# Shaping a minibinder interface on UPF0434 protein HY748_11395

The binder covers a surface of UPF0434 protein HY748_11395 formed mainly by an N-terminal helix, the loop that follows it and a second loop further along the chain. This surface mixes hydrophobic side chains, exposed backbone and charged residues.

The target sequence is: MDPELLKILACPVCKTPVEYHEAESVLACAKCRRRYAVKDDIPNMLPEEASRESPPRGDEHRGG

The starting minibinder, of 92 residues, is: GEAVKRIIKLVANYVEKLAERAEEEGDETYALSFRNPDDNDLYVVIEVYYDDGEIVYELRAERREDGETIERAASAKTAEEFIELLLEALAQ

Computed backbone of the complex, before any changes:
Amino acid sequence: MDPELLKILACPVCKTPVEYHEAESVLACAKCRRRYAVKDDIPNMLPEEASRESPPRGDEHRGG
Amino acid sequence: GEAVKRIIKLVANYVEKLAERAEEEGDETYALSFRNPDDNDLYVVIEVYYDDGEIVYELRAERREDGETIERAASAKTAEEFIELLLEALAQ
Repeated sequence: MDPELLKILACPVCKTPVEYHEAESVLACAKCRRRYAVKDDIPNMLPEEASRESPPRGDEHRGG
Repeated sequence: GEAVKRIIKLVANYVEKLAERAEEEGDETYALSFRNPDDNDLYVVIEVYYDDGEIVYELRAERREDGETIERAASAKTAEEFIELLLEALAQ
């Protein structure tokens, strides 16, 4: 994905910047944890079709 | 300005790709949403879908002004018309 495009993309819910996770082919909003699919280098930023990043179980390794 | 032209070139490339995908799939809407980095008060959503044998491009722009949000919406049936709408939204 074009890095210049990534600089301007914004979460359609939070209106904050998104991160591109290339290995998973998603754009992720760190604020709301919504994940927007990227297919063939084409993002689709529809809030109703977003998945959510699974929170880590969050306690097994880092000691909680 | 020059930032606006750069954004338009970037977005136009992806809008063309969204239109191709919308025509191929036929019943899905594709969307991009972004901010103008030189204008923190402007937020833009683009939606592209195929309807009744033609591509529809929708643009919704939101601008914060004095604590209020002003919303404008427009649509186009050609990429060239859509680029003009995008320019207007980014330039005010």

All structures and outcomes here are computed predictions, untested by experiment. Each variant is built on and compared with the baseline, the best design so far, and its mutations are discarded unless stated otherwise. Target residues are always labelled as such; all others belong to the binder.

## The first strand and its neighbours

Scoring I7P/A31I/L32Q/F34M suggests poorer binding to the target. On the first strand, I31 loses a backbone hydrogen bond to target N44 and M34 loses contact with target L9, although Q32 gains a bond to the backbone of target P43. P7 rests against target I8, but proline may distort the first helix.

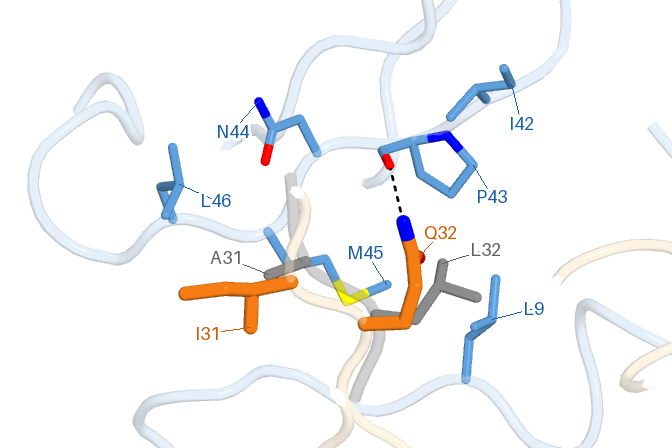
A31I and L32Q near target P43, N44 and M45, with old side chains gray, new ones orange and target residues blue. Dashes in these pictures mark polar contacts in a single prediction; some don't hold up in repeat predictions, and the text doesn't count them.

The R21D/S33I/F34L/E47M variant is predicted to bind less strongly. Reversing the charge at helix position 21 removes the salt bridge to target D40. On the strand, I33 lacks the hydroxyl that bonds to the backbone of target A10, and L34 no longer reaches target L9. New salt bridges elsewhere apparently do not compensate.

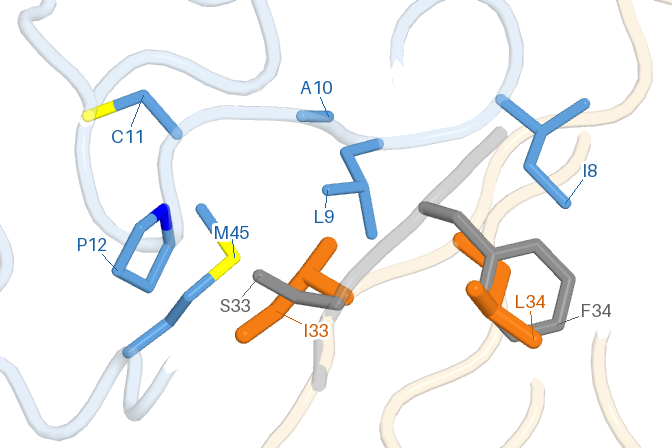
S33I and F34L beside target I8, L9, A10 and P12.

In the modelled complex, L10I/A31E/S33A/Y43F is an affinity-enhancing change, and it becomes the baseline. I10 adds packing against target L5, E31 against target M45, and F43, on the second strand, against target P12. A33 gives up the serine hydroxyl but keeps its backbone pairing with target A10. Better nonpolar packing plausibly explains the gain, though no single mutation can be credited.

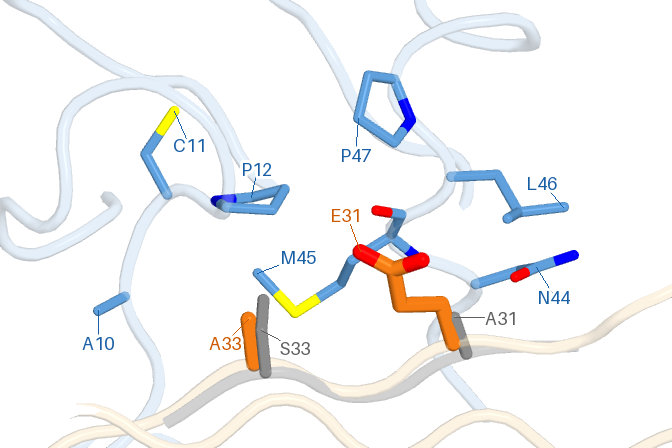
A31E and S33A with target A10, P12, M45 and L46.

The R6E/I10L/A33K/E62D mutations severely compromise predicted affinity. On the third strand, the shorter D62 loses the salt bridge to target K15. K33 keeps the contacts of alanine but brings positive charge near that same lysine, which may repel it. On the helix, L10 preserves its packing, while Y14 loses its hydrogen bond to target D2.

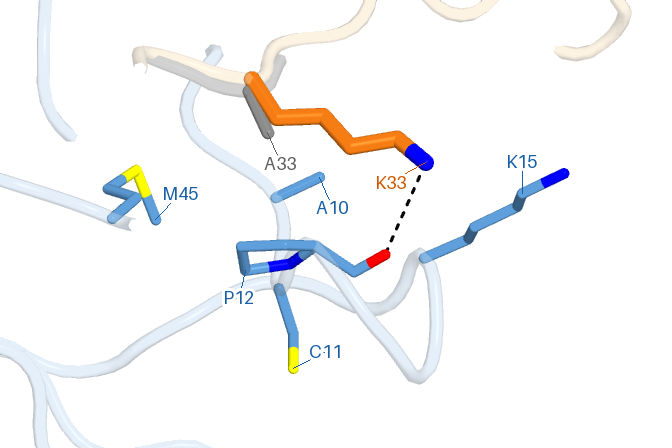
A33K among target A10, P12 and K15.

## The helix face

Computed affinity following N13R/E47W turns out higher, and both mutations join the baseline. Whereas N13 makes no lasting contact, the longer, positive R13 forms a salt bridge with target D2. W47, on the second strand, has no stable target contact. The bridge is the more visible explanation, but the mutations are not tested separately.

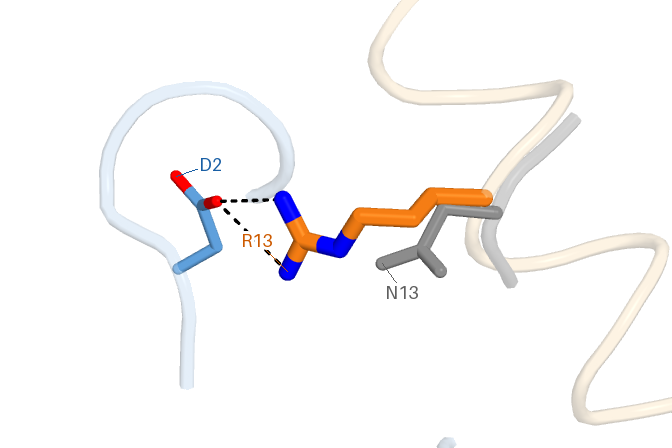
N13R alongside target D2.

Predicted binding by Y14R/T29L/F34Y/E62Y trails that of the baseline by far. R14 gives up the tyrosine's hydrogen bond to target D2 and its packing on target L5 and P43, a patch likely better suited to an aromatic ring. L29 loses the backbone bond to target N44, and the salt bridges to target D2 and K15 disappear.

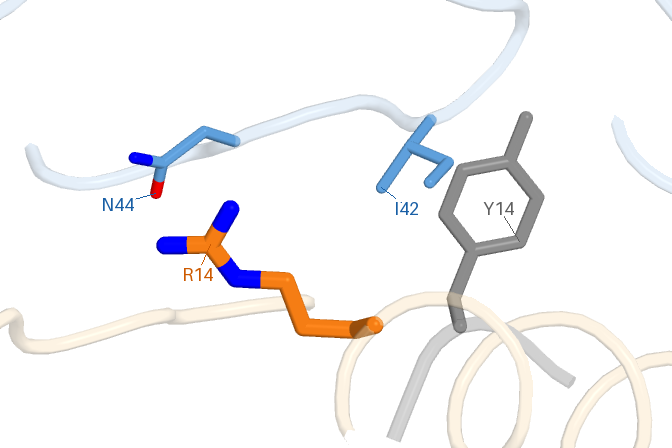
Y14R near target I42 and N44, with the old binder superimposed on the new pose.

Scoring L18Y/E62D suggests essentially unchanged binding, so the baseline stands. Y18 still lies against target I42 and adds a hydrogen bond to the backbone of target P43, perhaps offset by the loss of the Y14 bond to target D2. Here D62 does bridge to target K15, so aspartate can reach it in some settings.

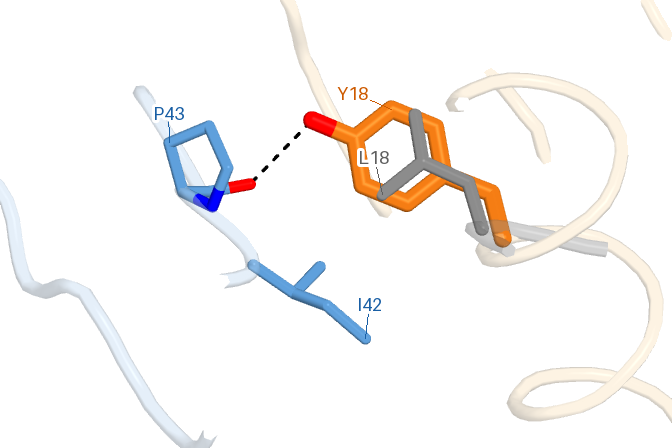
L18Y beside target I42 and P43.

## The sheet against the target's loops

The E28R/Y30H/A33M/F43Y variant is expected to bind much less strongly. In the loop before the first strand, R28 turns a like-charge approach to target E49 into a salt bridge. However, M33 extends to target K15, Y43 loses target P12, and Y14 releases target D2. A larger residue at position 33 may crowd the interface.

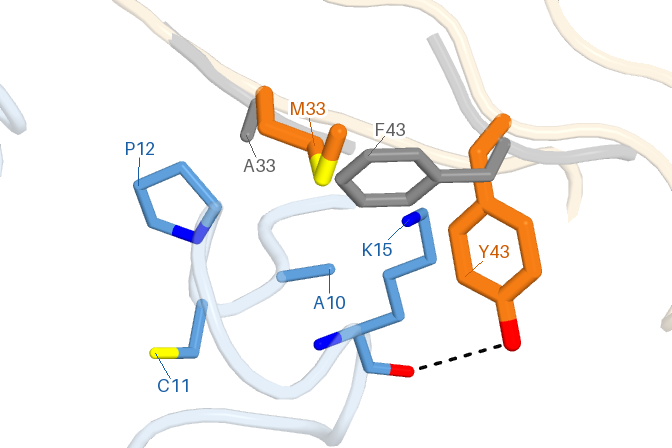
A33M and F43Y with target A10, P12 and K15.

For the modelled complex, V11R/Y30H/E31R/F43Y is a strongly affinity-reducing change. R31 preserves the contacts of glutamate, but H30 only grazes target N44, and Y43 leaves target A10 and P12. I10 and Y14 also part from target D2. R11 hardly meets the target, so any effect it has may be indirect.

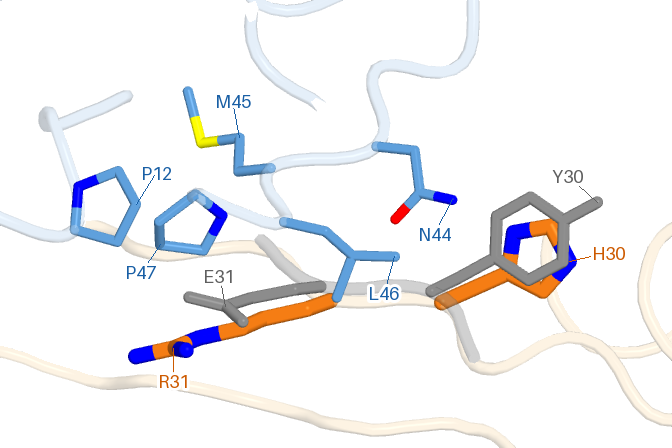
E31R and Y30H near target N44, M45 and L46.

The R21V/E28H/A33I/E62A mutations sharply reduce computed affinity. The uncharged V21 and A62 cannot keep the salt bridges to target D40 and K15. H28 gains hydrogen bonds to target N44 and E49, and I33 touches more of the target, but these additions seem not to make up for the lost charge pairs.

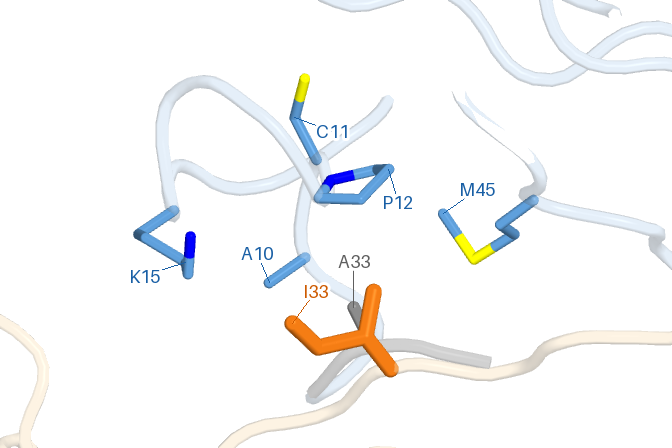
A33I among target A10, P12, K15 and M45.

Predicted affinity following F43Y/E62P turns out much lower. Y43 hydrogen-bonds to target K15 but abandons the nonpolar target A10 and P12. P62 loses the salt bridge to target K15 and, lacking a backbone amide hydrogen, may also disturb the third strand.

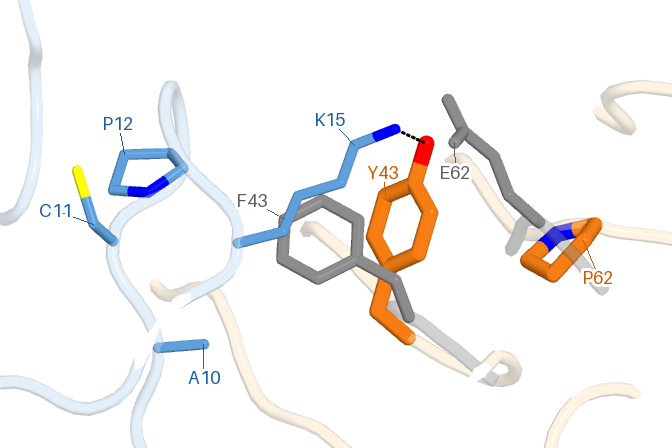
F43Y and E62P with target A10, P12 and K15.

Modelled binding by A33V/R35Y/P37I/F43E falls far short of the baseline. E43 takes over the salt bridge to target K15 from E62, but loses the ring's packing on target A10 and P12. In the loop after the first strand, Y35 drops the hydrogen bond to the backbone of target K15, and I37 leaves target I8.

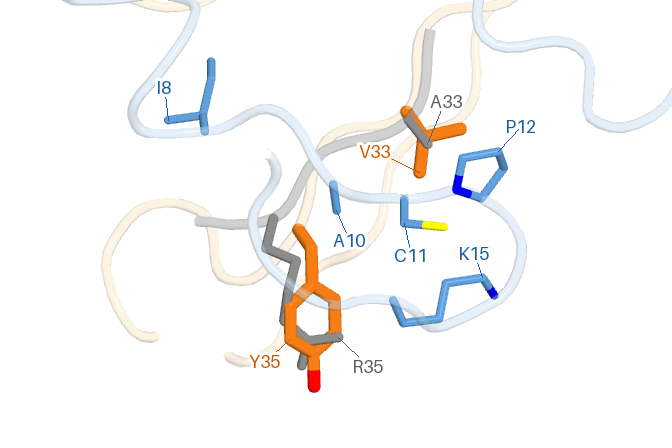
A33V and R35Y beside target I8, A10, P12 and K15.

Scoring E31P/L32Y suggests far poorer binding. P31 still touches target M45 and L46, but the backbone bonds to target N44 and M45 vanish, consistent with proline's inability to donate one. T29 also loses its bond to target N44, and a new bond from Y32 to the backbone of target P43 appears insufficient.

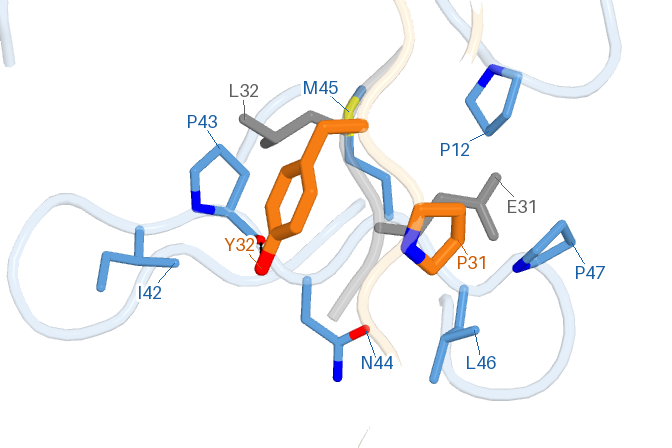
E31P and L32Y with target P43, N44, M45 and L46.

The L32M/F34W/F43M/E62S variant is predicted to bind far more weakly. The short, neutral S62 loses target K15, M43 loses target A10, and M32 exchanges target M45 for target L9. W34, despite its larger ring, gains no partner beyond target I8.

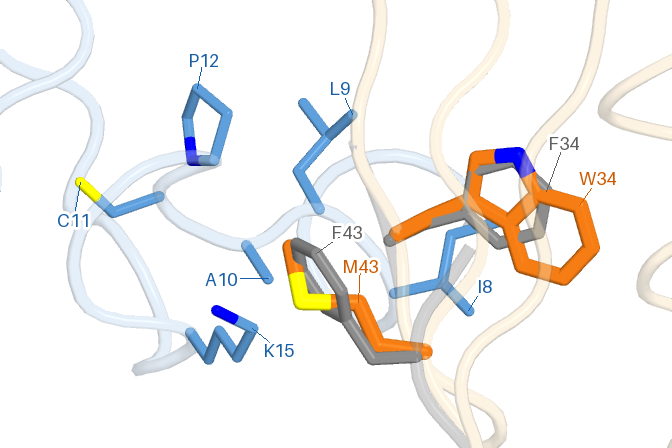
F43M and F34W near target I8, A10, P12 and K15.

## The loops flanking the first strand

In the computed complex, T29W/Y30Q/R35W/F43P lowers affinity greatly. W35 spreads over target K15, T16 and P17 but lacks arginine's hydrogen bond to the backbone of target K15, while P43 loses target A10 and P12. W29 and E31 lose their backbone bonds to target N44, which Q30 only brushes, suggesting a loosened strand.

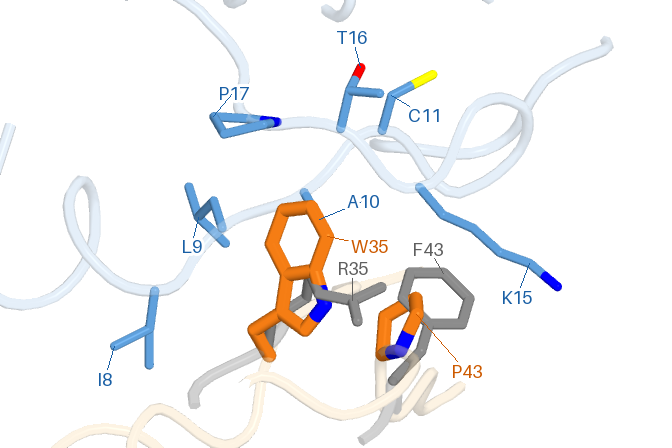
R35W and F43P with target A10, K15, T16 and P17.

The R13L/R35P mutations heavily compromise expected affinity. Leucine cannot keep the helix's salt bridge to target D2. P35 loses the hydrogen bonds to the backbones of target I8 and K15, as might be expected without an amide hydrogen or guanidinium group, and P37 slips off target I8.

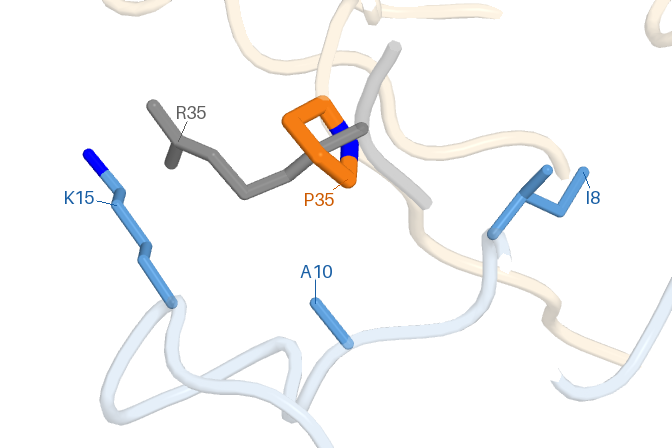
R35P beside target I8, A10 and K15.

Modelled affinity following R35E/E62P is far lower. E35 keeps the backbone pairing with target I8 but loses target A10 and K15, and P62 again removes the salt bridge. Both mutations thus take polar partners from target K15, a plausible cause, though packing by P37 and F43 also recedes.

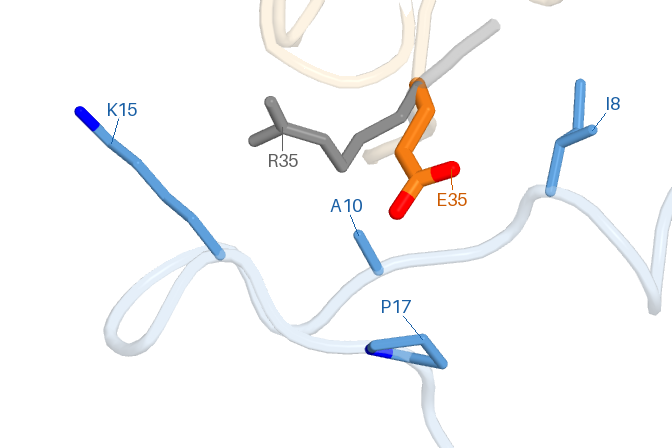
R35E near target I8, A10, K15 and P17.

## The interface as a whole

The best design carries L10I/N13R/A31E/S33A/Y43F/E47W and is predicted to bind far better than the start.

Its sequence is: GEAVKRIIKIVARYVEKLAERAEEEGDETYELAFRNPDDNDLFVVIWVYYDDGEIVYELRAERREDGETIERAASAKTAEEFIELLLEALAQ

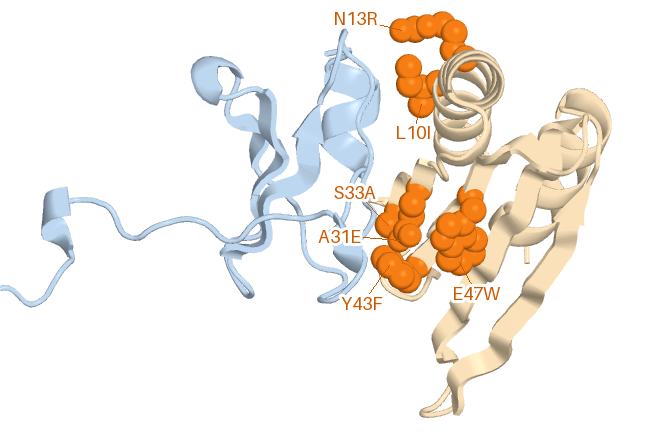
The final complex, with the target pale blue, the binder pale orange and side chains that differ from the start as orange spheres.

The predictions favor a binder whose backbone at positions 31, 33 and 35 pairs with target M45, A10 and I8, respectively. Around this pairing they favor a small alanine at 33, phenylalanine at 43 over target A10 and P12, and hydrophobic L32 and F34. Target K15 is best met by R35 at its backbone and an acid at position 62. On the helix, the preferred arrangement sets I10 and aromatic Y14 against target L5, with R13 and R21 bridging to target D2 and D40; position 18 appears to accept leucine or tyrosine against target I42.

The predictions disfavor proline at the pairing positions, bulk at 33, replacement of F43 or R35, and loss of the salt bridges, even when new contacts appear in exchange. Because every variant combines mutations, these preferences for individual positions remain inferences.